The surface this nanobody covers is mostly helical, a stretch of hydrophobic side chains mixed with polar and charged ones. It belongs to an HPt domain-containing protein from Flavobacteriaceae.

Target sequence: MEKPNLNYINNLSGNDDAFRGKIINTLKKELPKEVKEYYDQIEKGYFTEAAQIIHKIKHKIGIMGMEKSYYLTEEFERNLKNQSADSNAELKVEFNKILSTMQDFVDSL

Starting nanobody: QLQLVESGGGLVQAGGSMRLSCAASRNIDDYAMGWHRQAPGKQRELVAKIVLEGPSYADSVKGRFTISRDNTKNTVYLQMNSLKVEDTAVYYCAANRAFQTNIYWGQGTQVTVSS

Here is the predicted structure of the unmutated complex.
């Protein structure tokens, strides 16, 4: 499983600990809410709404340096916008793994 | 291709305020966005940057300038207050993200602060 990291965030921040802290605090505040909203939307079959939440989560995947997960998530987002539910089963399973990994990492910060 | 277009520059008296805008040609949610400036004969310097909702500022503008973003409009703002003559420069919008080495730049907008 691809692992999240702080390399990009650290490169942007340099020695600016306040800036680094603001980014991390945003991740800690937003990610749990977005993950919860995603599961709610997907359970209800609201694929367009789920794609909107996935879009936000994708940016956090990118900021945490998960390149493979980012492009997988982009494909999943695109498929949900196109209402291609049958072709999404494998991507949905993989996305759930990405979410779990991200939440564990962000919680540990 | 991401295109960035700055606007809002012009002439302003010292002590005044001005807001710059940077319109992006596509969604910028996963970009680190920034404002740089270049005064005549000087090197381009970072003024402000924002990642998610976390801003950072150069010491010379801290407390006077505010960077913000409106992702629904694909736009980044620089609110400049208490302007000084030394803030006179061409201001450039910049964008990059984690998996790309290229920095996208706008064409710049002139800010002139008169005494």
């Amino acid at each position: 499983m691809e692992k999240p990291n702080l390399n990009y965030i650290n490169n942007l921040s340099g020695n600016d600990d306040a800036f680094r802290g603001k980014i991390i605090n945003t991740l800690k505040k937003e990610l749990p809410k977005e993950v919860k909203e995603y599961y709610d939307q997907i359970e209800k079959g609201y694929f367009t709404e789920a794609a909107q939440i996935i879009h936000k989560i994708k940016h956090k995947i990118g900021i945490m340096g998960m390149e493979k997960s980012y492009y997988l998530t982009e494909e999943f987002e695109r498929n949900l916008k196109n209402q291609s539910a049958d072709s999404n089963a494998e991507l949905k399973v993989e996305f759930n793994k990405i979410l779990s990994t991200m939440q564990d990492f962000v919680d540990s910060l | 291709q991401l295109q960035l277009v700055e606007s809002g520059g012009g002439l302003v008296q010292a002590g005044g305020s001005m807001r710059l805008s940077c319109a992006a040609s596509r969604n910028i949610d996963d970009y680190a966005m920034g404002w740089h400036r270049q005064a005549p004969g000087k090197q381009r310097e970072l003024v402000a940057k924002i990642v998610l909702e976390g801003p950072s500022y150069a010491d010379s503008v801290k407390g006077r300038f505010t960077i913000s973003r409106d992702n629904t409009k694909n736009t980044v703002y620089l609110q400049m207050n208490s302007l000084k003559v030394e803030d006179t420069a061409v201001y450039y919008c910049a964008a990059n993200r984690a998996f790309q080495t290229n920095i996208y730049w706008g064409q710049g907008t002139q800010v002139t602060v008169s005494s």

Nothing here is measured; structures and binding effects alike are computational predictions. Numbering runs sequentially along each chain, without an antibody scheme. Every substitution is in the nanobody, and each variant is compared with the parent, the best design so far.

Q: Ala32 in CDR1 rests on target Leu12, and Ala98 in CDR3 on target Tyr8. Could Ala32Gly with Ala98Pro boost affinity?

A: Yes, predicted binding rises greatly, and this becomes the parent. Pro98 keeps Tyr8 and adds target His59 and Gly62, while Gly32 gives up Leu12. Proline may fill space and stiffen the loop, though either substitution could be responsible.

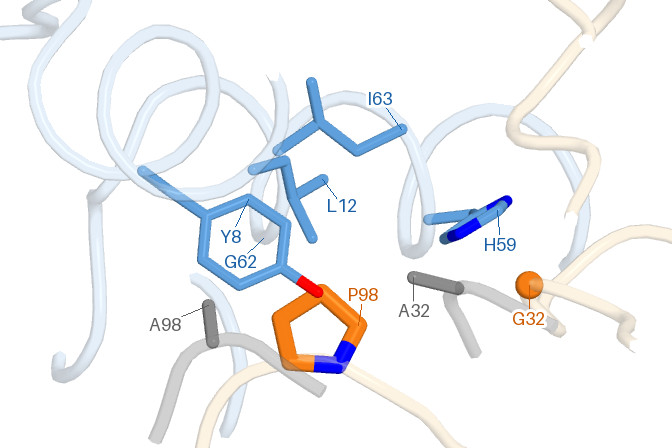
Ala98Pro and Ala32Gly near target Tyr8, Leu12 and His59, with old side chains gray, new ones orange and target residues blue. These views use one predicted model apiece and draw its polar contacts as dashes; a bond that most other predictions lack is treated as absent in the text.

Q: Asn27 grazes target His55, Ser56 lies against target Phe19, and Pro98 meets target Tyr8, His59 and Gly62. Do Asn27Ile, Ser56Asp and Pro98Val disrupt association?

A: Yes, predicted association is severely disrupted. No reliable pose emerges, so contacts cannot tell us why.

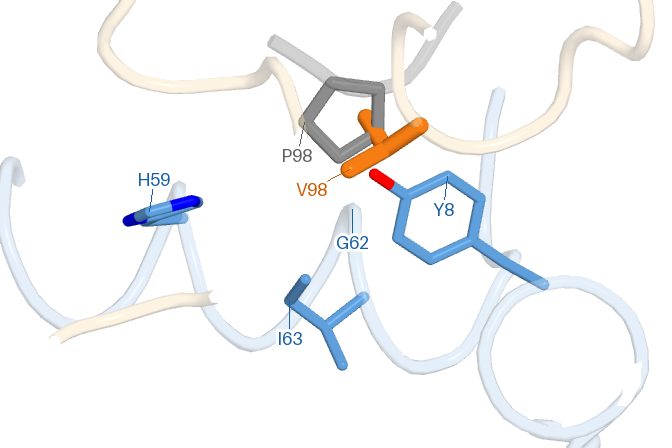
Pro98Val beside target Tyr8, His59 and Gly62.

Q: In CDR2, Val51 sits among target Leu12, Phe19, Ile23 and Ile63, Glu53 touches target Thr26, and Gly54 skims target Phe19, Lys22 and Ile23. Are Val51Phe, Glu53Ser and Gly54Trp bad news for binding?

A: Yes, very bad news in the prediction. Both rings find hydrophobic partners, but Ser53 has no lasting contact, and binder Asp30 stops packing against target His55 and His59. The added bulk may unseat CDR1.

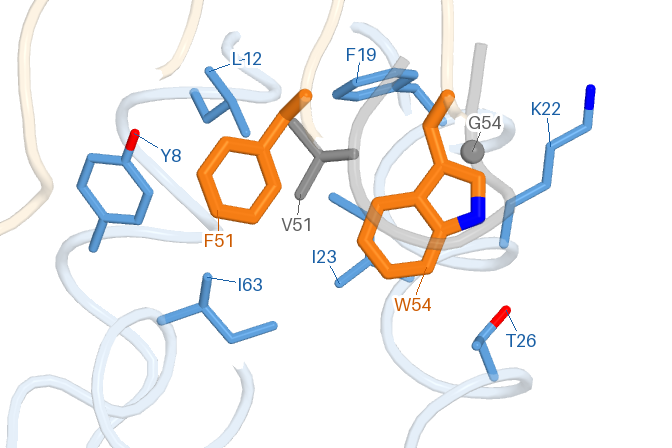
Val51Phe and Gly54Trp among target Leu12, Phe19, Ile23 and Ile63.

Q: Glu53 touches target Thr26 near the like-charged target Glu30, while Pro98 covers target Tyr8, His59 and Gly62. Would you expect Glu53Leu with Pro98Thr to destabilise the complex?

A: Yes, it is likely much less stable, and no trustworthy pose is found. Both variants with a beta-branched residue at 98 fare this way, hinting that the shape fits poorly, although neither tests it alone.

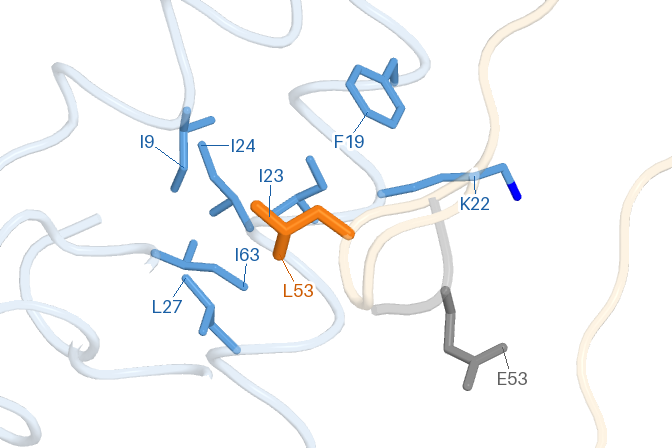
Glu53Leu, laid onto the parent's pose, with target Phe19, Ile23 and Leu27.

Q: Tyr31 only brushes target His59, as Gly54 does target Phe19, Lys22 and Ile23. Do Tyr31His and Gly54Ala favour or disfavour binding?

A: They favour predicted binding, and both are carried forward. His31 remains peripheral, whereas Ala54 settles against all three neighbours. A methyl filling a small gap is a plausible reason, but binder Arg97 also gains a salt bridge to target Glu74.

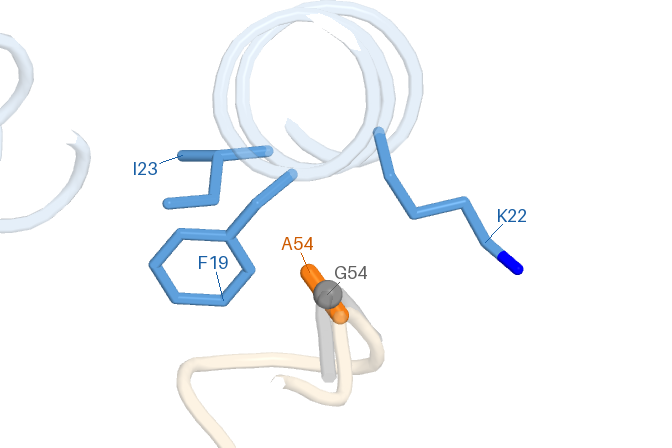
Gly54Ala beside target Phe19, Lys22 and Ile23.

Q: Asp29 lies against target His55 and Lys56, with a backbone hydrogen bond to His59, and Gln100 hydrogen-bonds to target Tyr71. Do Asp29Glu and Gln100Thr raise binding?

A: They don't; they lower predicted binding. Glu29 hydrogen-bonds to His55 and leans on His59, but Thr100 finds no steady partner. Threonine may be too short to reach Tyr71.

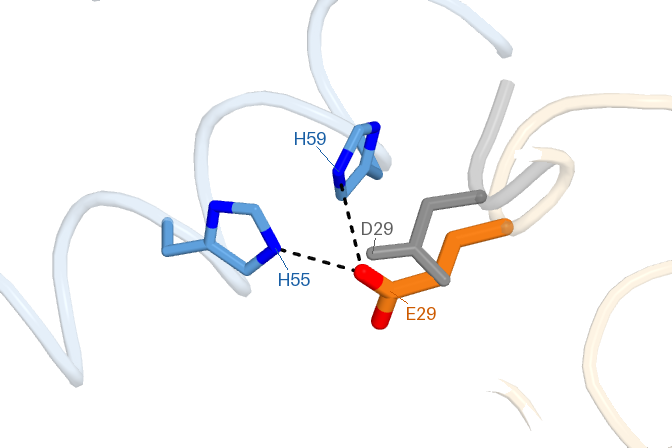
Asp29Glu near target His55 and His59, with the parent laid onto the new pose.

Q: Arg97 pairs with target Glu74, though close to the positive target Lys58, and Gln100 bonds to target Tyr71. Could Arg97Asp with Gln100Thr boost affinity?

A: No, binding likely falls. Asp97 merely grazes target Tyr8, and both the salt bridge and the Tyr71 bond disappear, which may explain the decline.

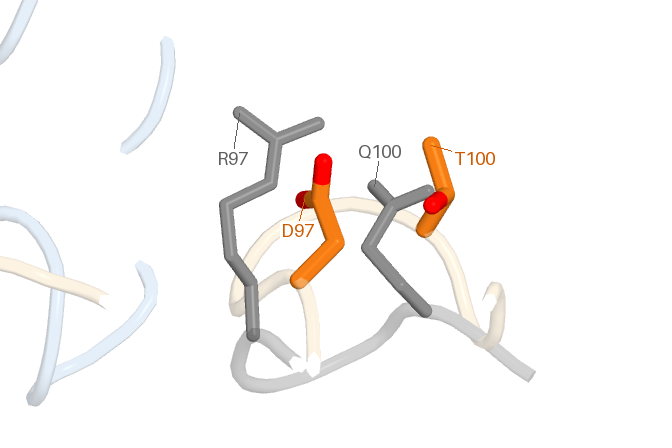
Arg97Asp and Gln100Thr, with the parent laid onto the new pose.

Q: Glu53 touches target Thr26, and Phe99 spreads over target Gly62, Gly65, Met66, Glu67 and Tyr70. Do Glu53Asp and Phe99Leu disrupt association?

A: No, predicted association is about the same, and the parent stays. Asp53 hydrogen-bonds to Thr26 but remains near target Glu30. Leu99 keeps part of the ring's patch and adds target Tyr8, so another hydrophobic residue apparently serves.

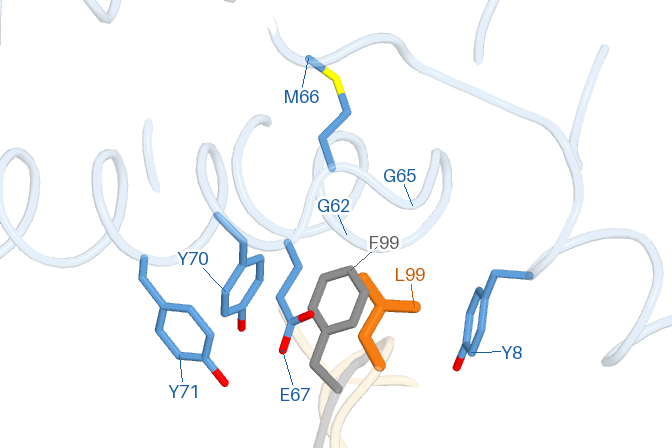
Phe99Leu with target Tyr8, Gly62, Gly65 and Glu67.

Q: Asp29 contacts target His55, Lys56 and His59; Val51 contacts target Leu12, Phe19, Ile23 and Ile63; Pro55 hardly reaches Phe19. Are Asp29Glu, Val51Leu and Pro55Thr bad news?

A: No, they are predicted to be good news, and this becomes the parent. Leu51 keeps valine's partners except Phe19, Thr55 makes a backbone hydrogen bond with target Lys22, and Glu29 bonds to His55. Binder Asp30 gains hydrogen bonds to target Tyr8 and His59. These polar links may help, though no substitution earns sole credit. Since Glu29 is acceptable here, suspicion for its earlier setback falls on Gln100Thr.

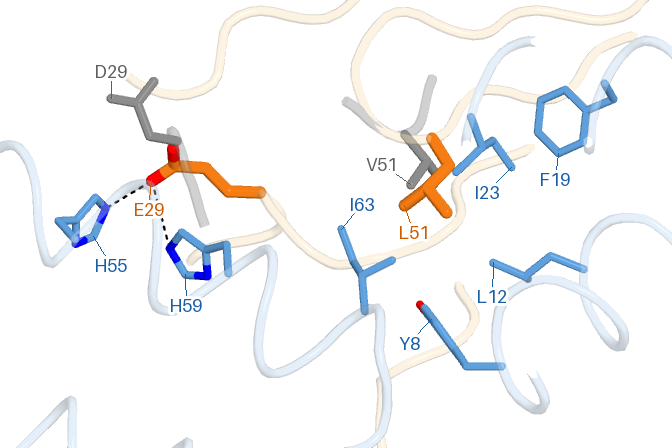
Val51Leu and Asp29Glu with target Leu12, Ile23, His55 and His59.

Q: Gly32 has a backbone hydrogen bond with target Tyr8, and Phe99 covers the patch around target Gly62 and Gly65. Would you expect Gly32Leu with Phe99His to destabilise the complex?

A: Yes, the modelled complex is greatly destabilised. Leu32 trades the Tyr8 bond for contact with target Leu12, His99 bonds to the Gly62 backbone but leaves target Tyr70, and binder Asp30 loses both new bonds. Crowding at 32 or polarity at 99 could be responsible.

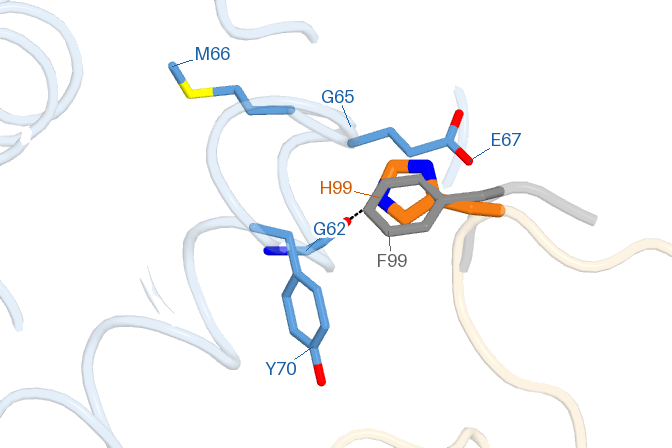
Phe99His with target Gly62, Gly65 and Tyr70.

Q: Leu51 nestles against target Leu12, Ile23 and Ile63, while Asn96 touches Leu12 and has a backbone bond with target Tyr8. Do Leu51Ile and Asn96Tyr favour or disfavour binding?

A: They disfavour it in the prediction. Ile51 adds target Tyr8 and Phe19, and Tyr96 keeps the old contacts. However, binder Asp30 exchanges target Tyr8, Ile63 and its His59 bond for a bond to Tyr70, perhaps outweighing the extra packing.

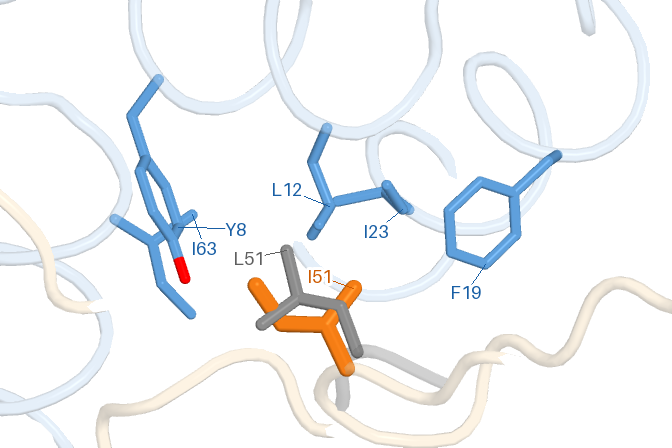
Leu51Ile among target Leu12, Phe19, Ile23 and Ile63.

Q: Asn27 skims target His55 and His59, Ile50 skims target Phe19, and Ala54 rests on target Phe19, Lys22 and Ile23. Do Asn27Tyr, Ile50Pro and Ala54Gly raise binding?

A: They don't; computed binding drops sharply. The pose shifts, and none of the new residues holds a contact. Proline may distort the strand entering CDR2, while glycine removes the packing methyl.

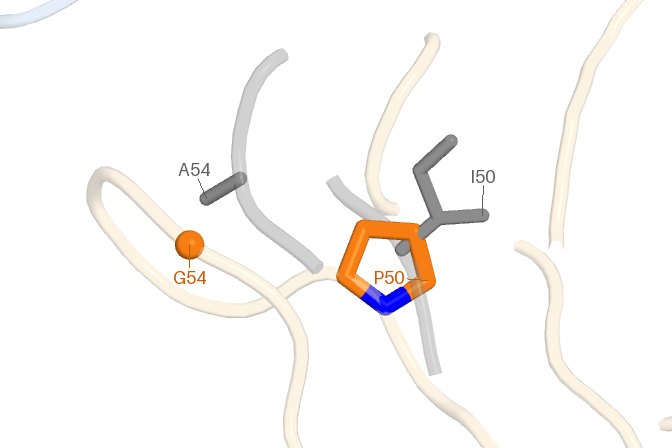
Ala54Gly and Ile50Pro, with the parent laid onto the new pose.

Q: Arg97 now just brushes target Tyr8, and Pro98 sits on target Tyr8 and Gly62. Could Arg97Phe with Pro98Tyr boost affinity?

A: No, binding likely stays level, and the parent is kept. Phe97 remains marginal. Tyr98 hydrogen-bonds to target His59 and reaches target Ile63 and Tyr70, but binder Asp30 loses its Tyr8 and His59 bonds, so gains and losses may cancel.

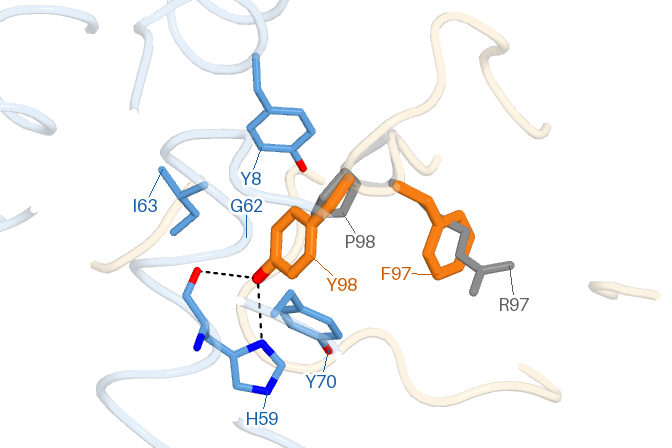
Pro98Tyr and Arg97Phe with target Tyr8, His59 and Tyr70.

Q: Ser56 bonds to target Asp16 and touches target Phe19, Asn96 meets target Tyr8 and Leu12, and Pro98 meets target Tyr8 and Gly62. Do Ser56Asn, Asn96Pro and Pro98Met disrupt association?

A: Yes, modelled association suffers badly. Asn56 preserves serine's contacts, but Pro96 loses Leu12 and Met98 loses Tyr8. Moving the proline may reshape CDR3 unfavourably.

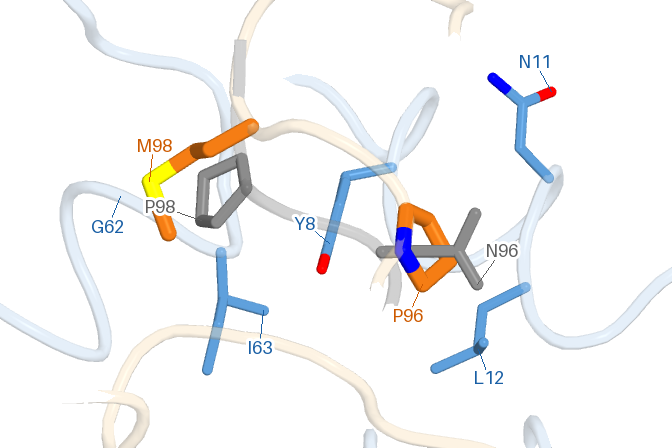
Pro98Met and Asn96Pro near target Tyr8, Leu12 and Gly62.

Q: Ala54 lies against target Phe19, Lys22 and Ile23, and Phe99 on the patch from target Gly62 to Tyr70. Are Ala54Phe and Phe99Arg bad news?

A: Yes, very bad news for predicted binding. Phe54 adds target Thr26, Arg99 loses target Gly62 and Met66, and binder Asp30 again loses its bonds. Bulk at 54, charge at 99, or both may be at fault.

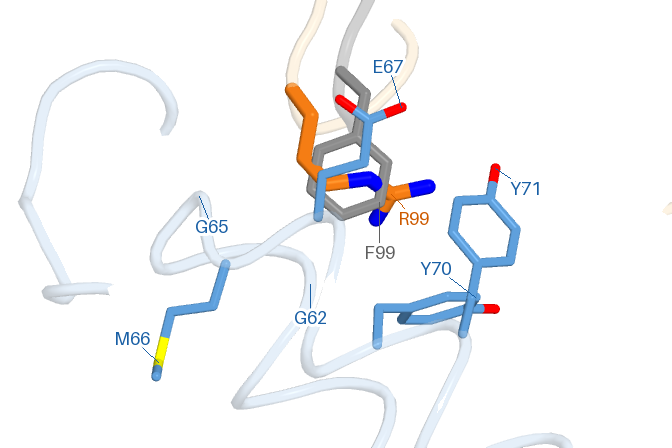
Phe99Arg with target Gly62, Met66, Glu67 and Tyr70.

Q: In this parent, Glu53 sits near target Glu30, and Phe99 still covers its patch. Would you expect Glu53Asp with Phe99Leu to destabilise the complex here?

A: No, stability likely stays about the same, and the parent stands. Asp53 retains the like-charge pairing, and Leu99 keeps every partner except target Met66. Binder Asp30 loses its bonds here too, so that loss alone cannot explain the other setbacks.

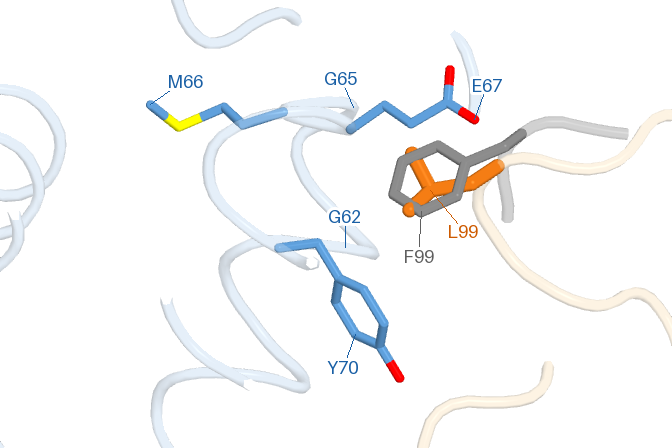
Phe99Leu with target Gly62, Gly65, Met66 and Tyr70.

The best design, predicted to bind far better than the start, carries Asp29Glu, Tyr31His, Ala32Gly, Val51Leu, Gly54Ala, Pro55Thr and Ala98Pro.

Final nanobody: QLQLVESGGGLVQAGGSMRLSCAASRNIEDHGMGWHRQAPGKQRELVAKILLEATSYADSVKGRFTISRDNTKNTVYLQMNSLKVEDTAVYYCAANRPFQTNIYWGQGTQVTVSS

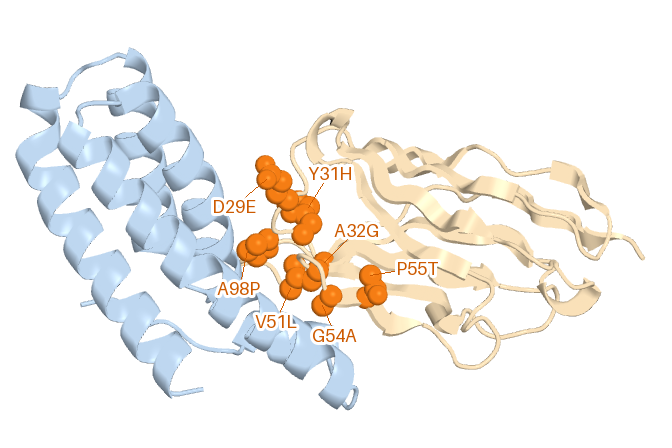
The final complex, with the target pale blue, the binder pale orange and the changed side chains as orange spheres.

What, then, does this target want? The predictions favour modest hydrophobic side chains in CDR2: Leu51, Leu52 and Ala54 over target Leu12, Phe19, Ile23, Leu27 and Ile63. Beside them, binder Lys49 and Ser56 offer a positive charge and a hydrogen bond to target Asp16. In CDR1, they favour acidic Glu29 and Asp30 facing target His55 and His59, with glycine at 32. In CDR3, they favour Asn96 and Pro98 against target Tyr8, and phenylalanine or leucine at 99, where the target's glycines leave room.

The warnings are less certain, because the substitutions come in groups. The predictions disfavour variants with large rings at 51 or 54, beta-branching at 98, histidine or arginine at 99, threonine at 100, or proline at 50 or 96. Touching more of the target does not by itself improve predicted binding.